The target is very short patch repair endonuclease, a DNA repair enzyme from Pseudomonadota: MGMNRSENMRRIRSKNTAPEMAVRRLAHGLGYRYRLHRKDIPGKPDLVFPGRRKVIFIHGCFWHQHPGCREGRPPKSNAAYWLPKLERNIERDKAALAQLAAARWEVLVIWECETKNHEATRQALLDFLGPPHLAGKGQ

The starting binder is a nanobody: QVQLVESGGGLVQAEGSLRLSCLVSGDIFIFFRSGWYRQAPGKQREFVARISLMDSPFYADSVRGRFTISKDNSKKTLYLQMGSLQPEDTAVYYCRLGTVVKYWGQGTQVTVSS

Computed backbone of the complex, before any changes:
Amino acid sequence: MGMNRSENMRRIRSKNTAPEMAVRRLAHGLGYRYRLHRKDIPGKPDLVFPGRRKVIFIHGCFWHQHPGCREGRPPKSNAAYWLPKLERNIERDKAALAQLAAARWEVLVIWECETKNHEATRQALLDFLGPPHLAGKGQ
Amino acid sequence: QVQLVESGGGLVQAEGSLRLSCLVSGDIFIFFRSGWYRQAPGKQREFVARISLMDSPFYADSVRGRFTISKDNSKKTLYLQMGSLQPEDTAVYYCRLGTVVKYWGQGTQVTVSS
Repeated sequence: MGMNRSENMRRIRSKNTAPEMAVRRLAHGLGYRYRLHRKDIPGKPDLVFPGRRKVIFIHGCFWHQHPGCREGRPPKSNAAYWLPKLERNIERDKAALAQLAAARWEVLVIWECETKNHEATRQALLDFLGPPHLAGKGQ
Repeated sequence: QVQLVESGGGLVQAEGSLRLSCLVSGDIFIFFRSGWYRQAPGKQREFVARISLMDSPFYADSVRGRFTISKDNSKKTLYLQMGSLQPEDTAVYYCRLGTVVKYWGQGTQVTVSS
């Protein structure tokens, strides 16, 4: 008796969707057009703005070790299990940034805990992306 | 824990130059947007300059052409090279990290005498 594939995929998807959807809704409401999950973009950014050559990552605070964040503290128990996994994620993040820089993409990181503040997140999007509705090249 | 320490401020004559530094603790400095703000006596804190994760700078109109923002990821340090300083540039200068949640340093005083 094991879980079926649909149940497993739903659990995986629901674990990672709410903060991403918050940012997507804000970007959409502001008038930005974006693409999701492009195979040709290093690091598989959460949002891709091809005409502006910009990408956004939405980092989970625990998994990506958000500094100064309560949710980003490594667990006190099972450190031998968790620390190597967390270190590998940080190194993977660094490698992705290097590949994106080589490909001349601009990058913004938004932490999942930050997405709860919609006004501040909206302002971060405006500052990073520039005016909405720009045709062709962005910044 | 993220800590920011500014340095390089001081007293300088008009038309002079200063270079500010902001040392950031932590291994993941490269994941933060960073910038400089300033606050003159009796005024609100105002934007001066910011730099993207990809080293793209952006400046307030009042400093464009006179100030240069840069960073060194290996030294975890943000810089502001200030040239052609005027008395109106007198302020406490703060470095800032972050996008939504922002981390501030304690500030460094810059005083430009006429």

Both chains are numbered sequentially, without an antibody numbering scheme. The nanobody's CDR1 lies against the target's P67 loop and the helix carrying D93 and L97. CDR2 meets the strand around E106 and V107, while CDR3 reaches L108, E114 and the helix bearing A120. Nothing here has been made or tested, so all structures and binding effects are predictions. Each round alters the best design so far, called the template.

We begin with S52Y, replacing a CDR2 serine that hydrogen-bonds to target E106. Does predicted binding go down? Yes, it does. The variant has no reliable pose, but tyrosine may be too long to reproduce serine's close polar contact.

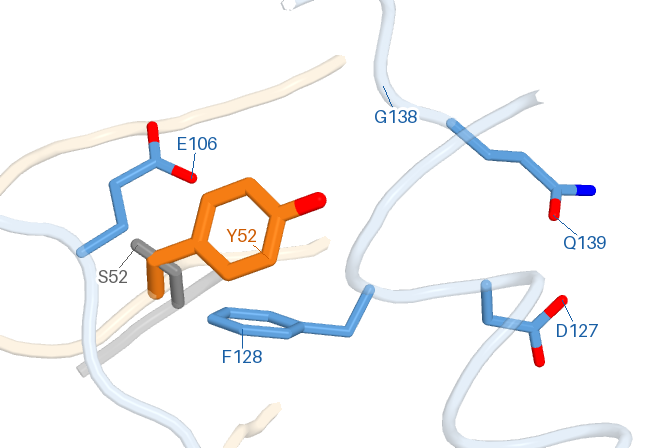
S52Y near target E106, D127 and F128, with the old side chain gray, the new one orange and target residues blue. Here and below, any dashes link polar atoms that lie close in one sampled model; a bond that most other predictions lack is treated as absent in the text.

In CDR3, Y103 hydrogen-bonds to the backbone of target P67. Does Y103G compromise recognition? Yes, the prediction worsens. The model cannot place this variant with confidence; trading a large ring for flexible glycine might unsettle the loop.

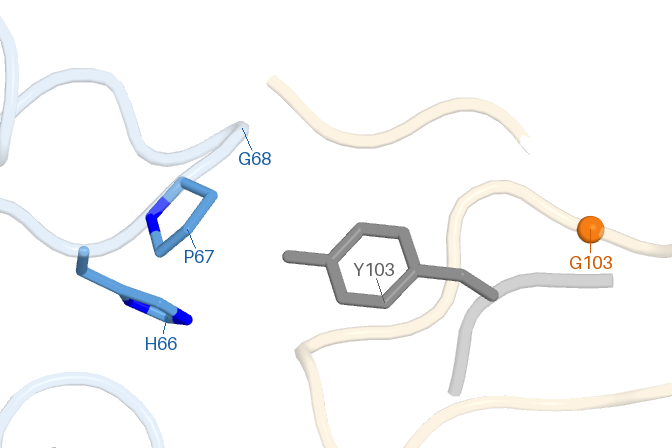
Y103G laid onto the template's pose, beside target H66, P67 and G68.

I30 in CDR1 rests on target K94 and L97, and T99 in CDR3 on target L108. Is predicted binding stronger or weaker with I30L+T99R? Weaker. Arginine could be awkward beside a leucine, but with two substitutions and an uncertain pose, the cause stays open.

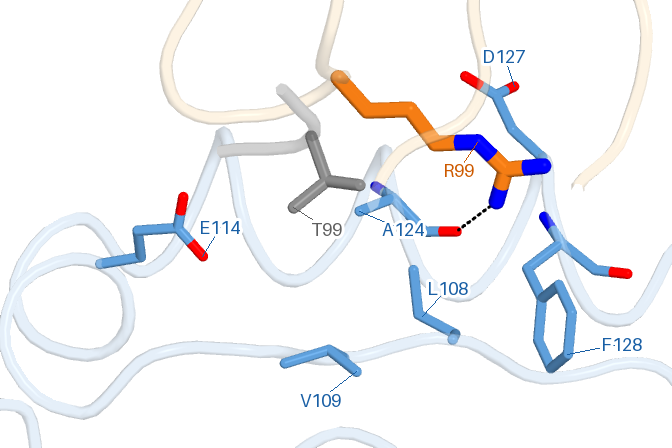
T99R among target L108, V109, E114 and D127.

CDR1's F31 sits against target D93 and L97, and F32 against target P67. Would F31L+F32A make a stronger or weaker binder? Neither: it is predicted to be comparable. Neither ring seems essential to this template, though the pose is too doubtful to say why.

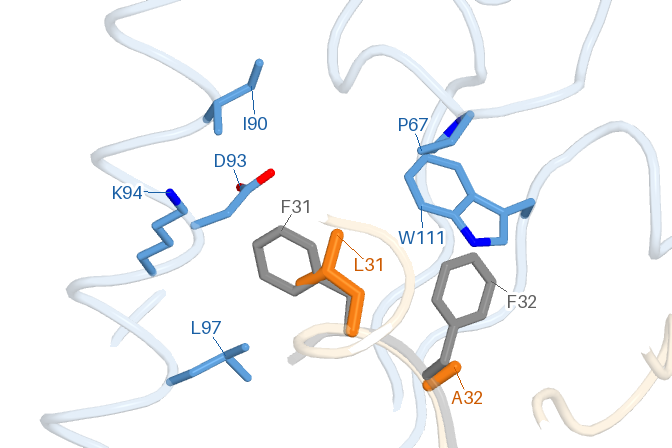
F31L+F32A near target P67, D93, L97 and W111.

I28 in CDR1 contacts target P67 and W111, while Y103 has its bond to the P67 backbone. Is I28Y+Y103F an upgrade or a downgrade? A sideways move, by the prediction. Y28 keeps P67 and exchanges W111 for I90, F103 only grazes P67, and binder M54 picks up target L97. The gains and losses may cancel.

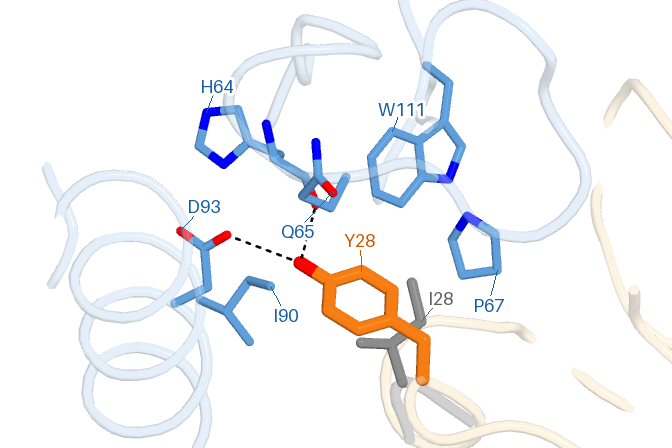
I28Y with target P67, I90 and W111.

F31Y+M54T changes the ring on target D93 and L97, along with a CDR2 methionine lying across target A101, W105, E106 and V107. Does predicted binding fall? No, it rises sharply, and this becomes the template. Y31 hydrogen-bonds to target D93 and packs against H59 and W111. T54 nestles against target L100, A101 and V107 while hydrogen-bonding to E106 and the W105 backbone. Both substitutions put a hydroxyl near an acidic side chain, a plausible source of the gain, though the credit cannot be divided.

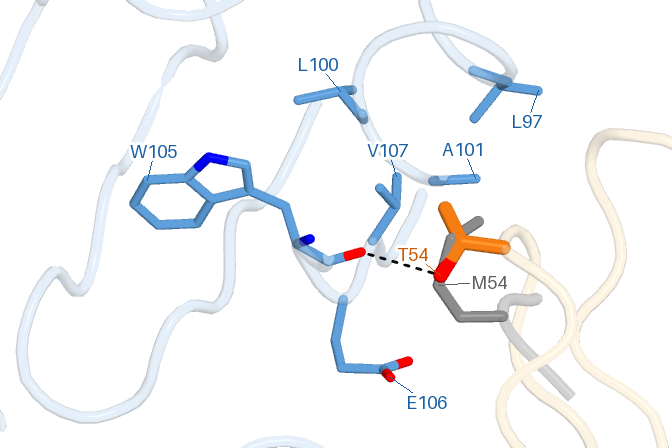
M54T among target L100, A101, W105, E106 and V107.

Binder T99 still leans on target L108. Does T99G compromise recognition? No, predicted recognition is about the same, and the template stays. G99 just brushes target L108 and A124. Binder V100 gains target I110, while I28 and F32 each give up some packing, so the rearrangements may offset one another.

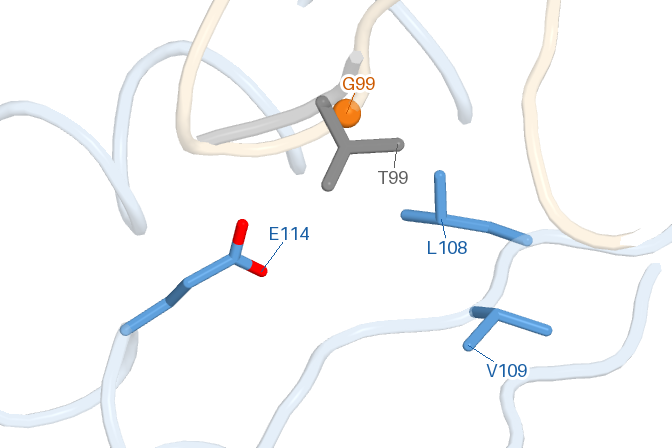
T99G beside target L108, V109 and E114.

Binder F32 touches target P67, and CDR2's L53 covers target L97, V107 and V109. Stronger or weaker for F32Y+L53I? Stronger in the model, so both are carried forward. Y32 packs on and hydrogen-bonds to target W111. I53 keeps leucine's partners and adds L108, and Y31 now reaches target V109. The new bond, a snugger hydrophobic fit, or both could be responsible.

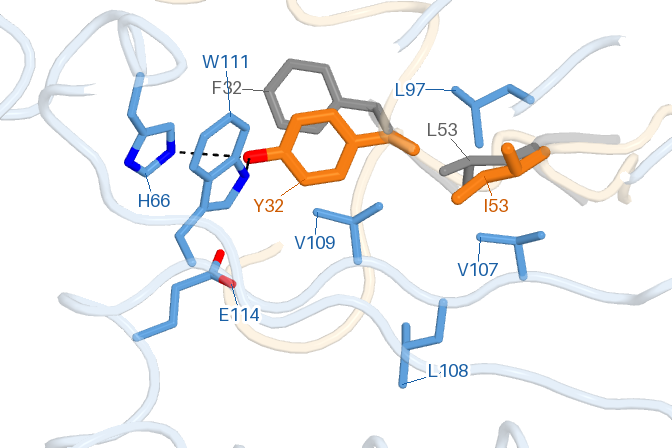
F32Y+L53I with target L97, V107, L108, V109 and W111.

Binder Y31 now contacts target H59, V109 and W111 and bonds to D93, while T99 remains on L108. Would Y31I+T99W bind more strongly or more weakly? Far more weakly, the prediction says. The pose shifts and I31 finds no lasting partner. W99 reaches target L108, D127 and F128, but binder I53 and T54 lose packing. Losing the tyrosine, adding tryptophan's bulk, or both may dislodge the binder.

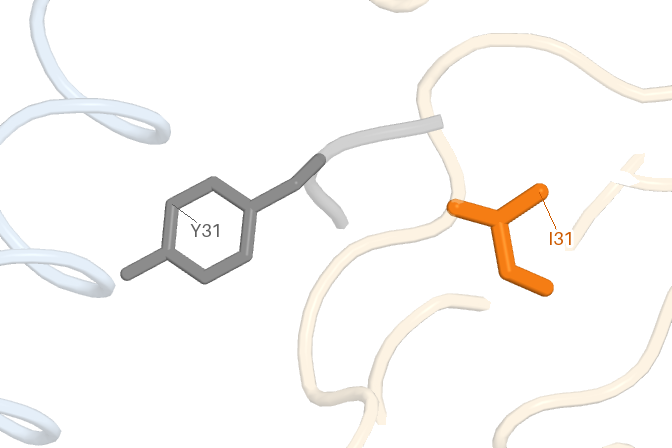
Y31I with the old binder laid onto the new pose, and no target residue near enough to draw.

Binder S52 bonds to target E106, and Y103 by now only skims target H66. Is S52L+Y103H an upgrade or a downgrade? A steep predicted downgrade. H103 makes no stable contact. L52 touches E106 but cannot hydrogen-bond to it, and binder T54 and S56 lose their bonds to it too. Stripping this glutamate of its polar partners is the likely cost, although the substitutions are not separated.

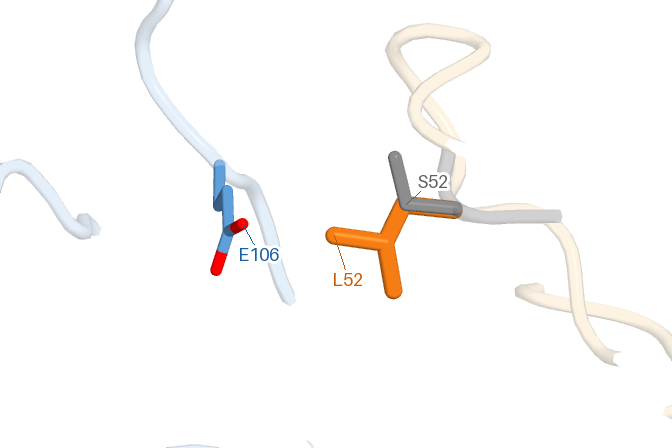
S52L beside target E106.

S52F+I53G replaces that same serine and the isoleucine spanning target L97, V107, L108 and V109. Does predicted binding drop? Yes, a long way. Neither new residue holds a contact, the pose moves, and binder I30 and T54 lose packing against the target's L97 helix. Removing a hydrogen bond and a hydrophobic anchor together probably leaves CDR2 poorly seated.

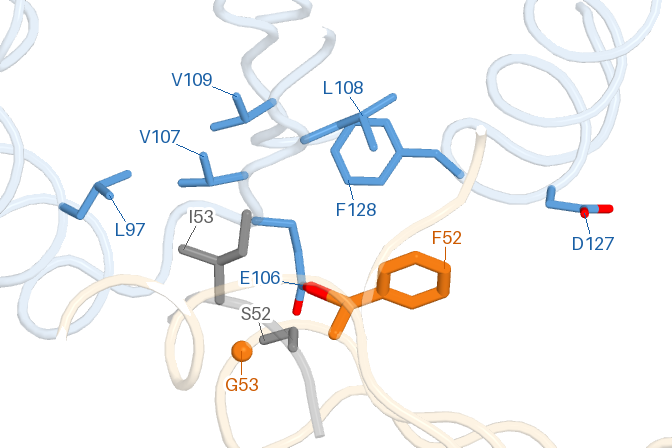
S52F+I53G near target L97, E106, V107 and V109.

R33 in CDR1 forms a salt bridge with target D127. Does R33S compromise recognition? No, it is predicted to be essentially unaffected, and the template stands. S33 has no steady partner, while binder T99 gains a hydrogen bond to the target's V109 backbone. The salt bridge may be worth little, or the new bond may compensate.

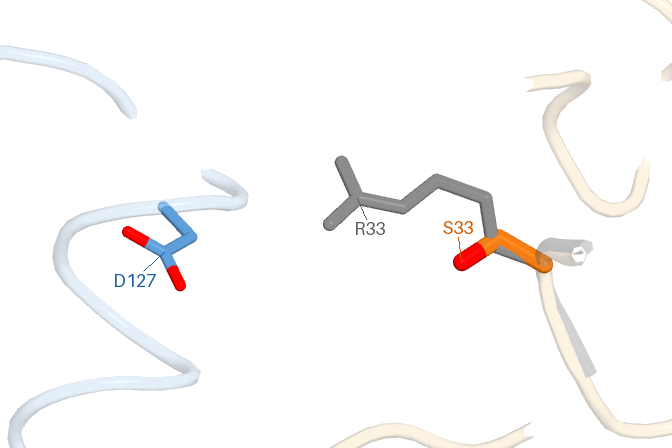
R33S near target D127.

Y31N alone replaces the tyrosine that bonds to target D93 and packs on H59, V109 and W111. Is predicted binding stronger or weaker? Much weaker. N31 keeps only W111, and binder T54 loses target L100. Polarity is evidently not enough: the ring probably both fills the space and carries its hydroxyl out to D93.

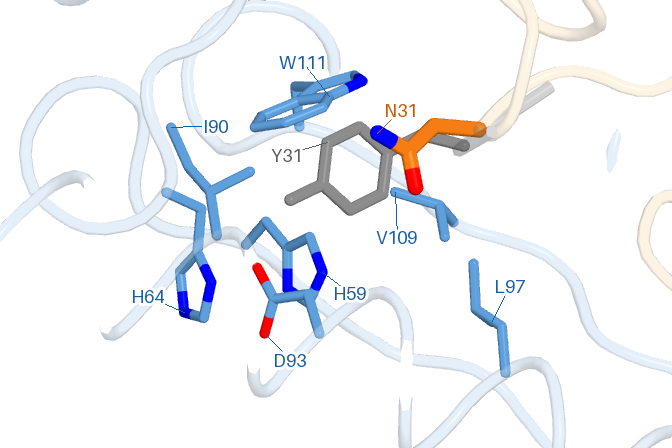
Y31N among target H59, D93, V109 and W111.

T99G returns, again removing the threonine on target L108, but now alongside Y32 and I53. Would you expect a stronger or weaker binder? Stronger is the prediction, and it becomes the template. G99 makes only glancing contact with target L108 and A124, and binder I53 loses L108. These contacts do not explain the gain, or why the same substitution was neutral earlier.

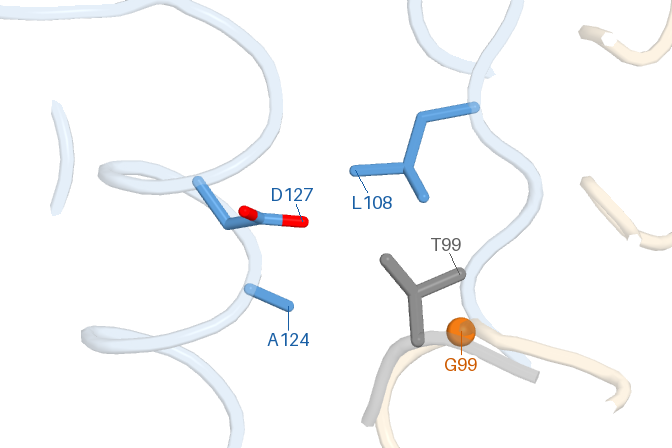
T99G with target L108, A124 and D127.

Binder I53 sits on target L97 and V107, while T54 packs around target A101 and bonds to E106 and the W105 backbone. Is I53V+T54R an upgrade or a downgrade? A predicted downgrade. V53 retains only V107. R54 forms a salt bridge with E106, but threonine's hydrogen bonds and its packing on L100 and V107 disappear, as does binder S56's bond to E106. The charge pair seemingly cannot repay those combined losses.

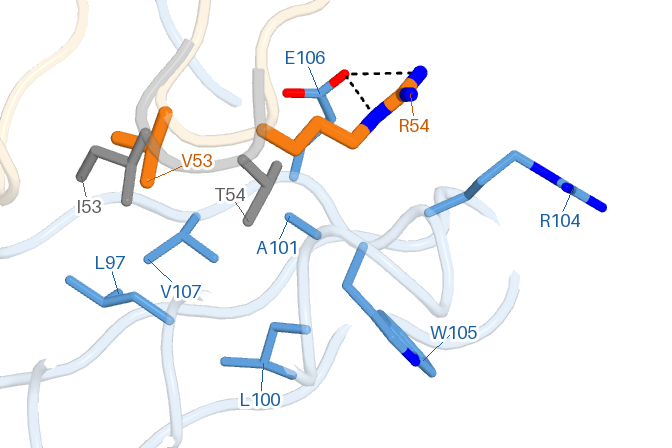
I53V+T54R among target L97, A101, R104, E106 and V107.

Binder V101 in CDR3 rests against target E114. Does predicted binding go down with V101T? No, it stays level, so valine remains. T101 hydrogen-bonds to E114, with its backbone contributing too, but this may merely replace bonds to water.

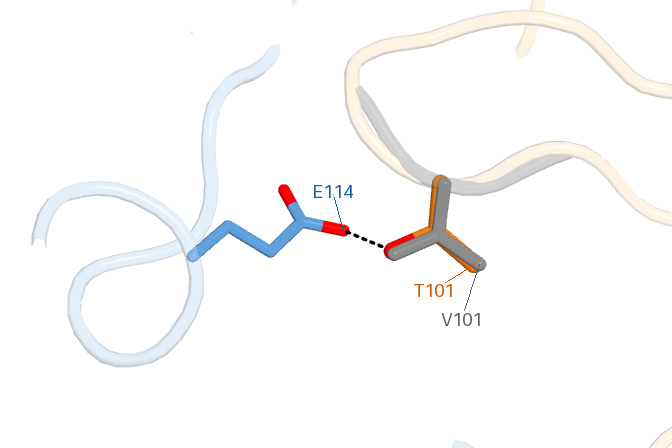
V101T beside target E114.

The best design carries F31Y+F32Y+L53I+M54T+T99G. It has a confidently modelled interface and is predicted to bind far better than the starting nanobody: QVQLVESGGGLVQAEGSLRLSCLVSGDIFIYYRSGWYRQAPGKQREFVARISITDSPFYADSVRGRFTISKDNSKKTLYLQMGSLQPEDTAVYYCRLGGVVKYWGQGTQVTVSS

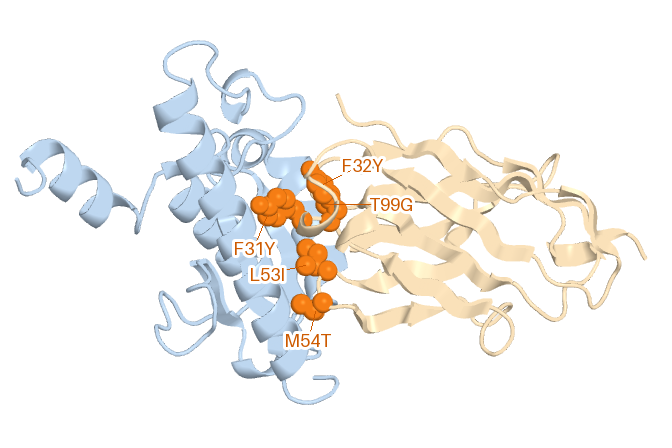
The final complex, with the target pale blue, the binder pale orange and side chains that differ from the start as orange spheres.

For this target, the predictions favor hydroxyls at its acidic residues with hydrophobic packing close by. Binder position 31 has the clearest case: a tyrosine that bonds to target D93 and lies against H59, V109 and W111. The small hydroxyl side chains of S52, T54 and S56 surround target E106. Binder I30 and I53 cover target L97, Y32 bonds to target W111, and V100 packs between target I110 and the A120 helix. Glycine suits position 99 in the final setting.

The predictions argue against shortening Y31, putting bulk at 52, or cutting Y103 back to glycine. Smaller residues at 53 and large ones at 99 also fare poorly, though only paired substitutions test them. Extra polar contacts are no guarantee either: keeping the salt bridge to target D127 or adding a bond to E114 brings no clear predicted benefit.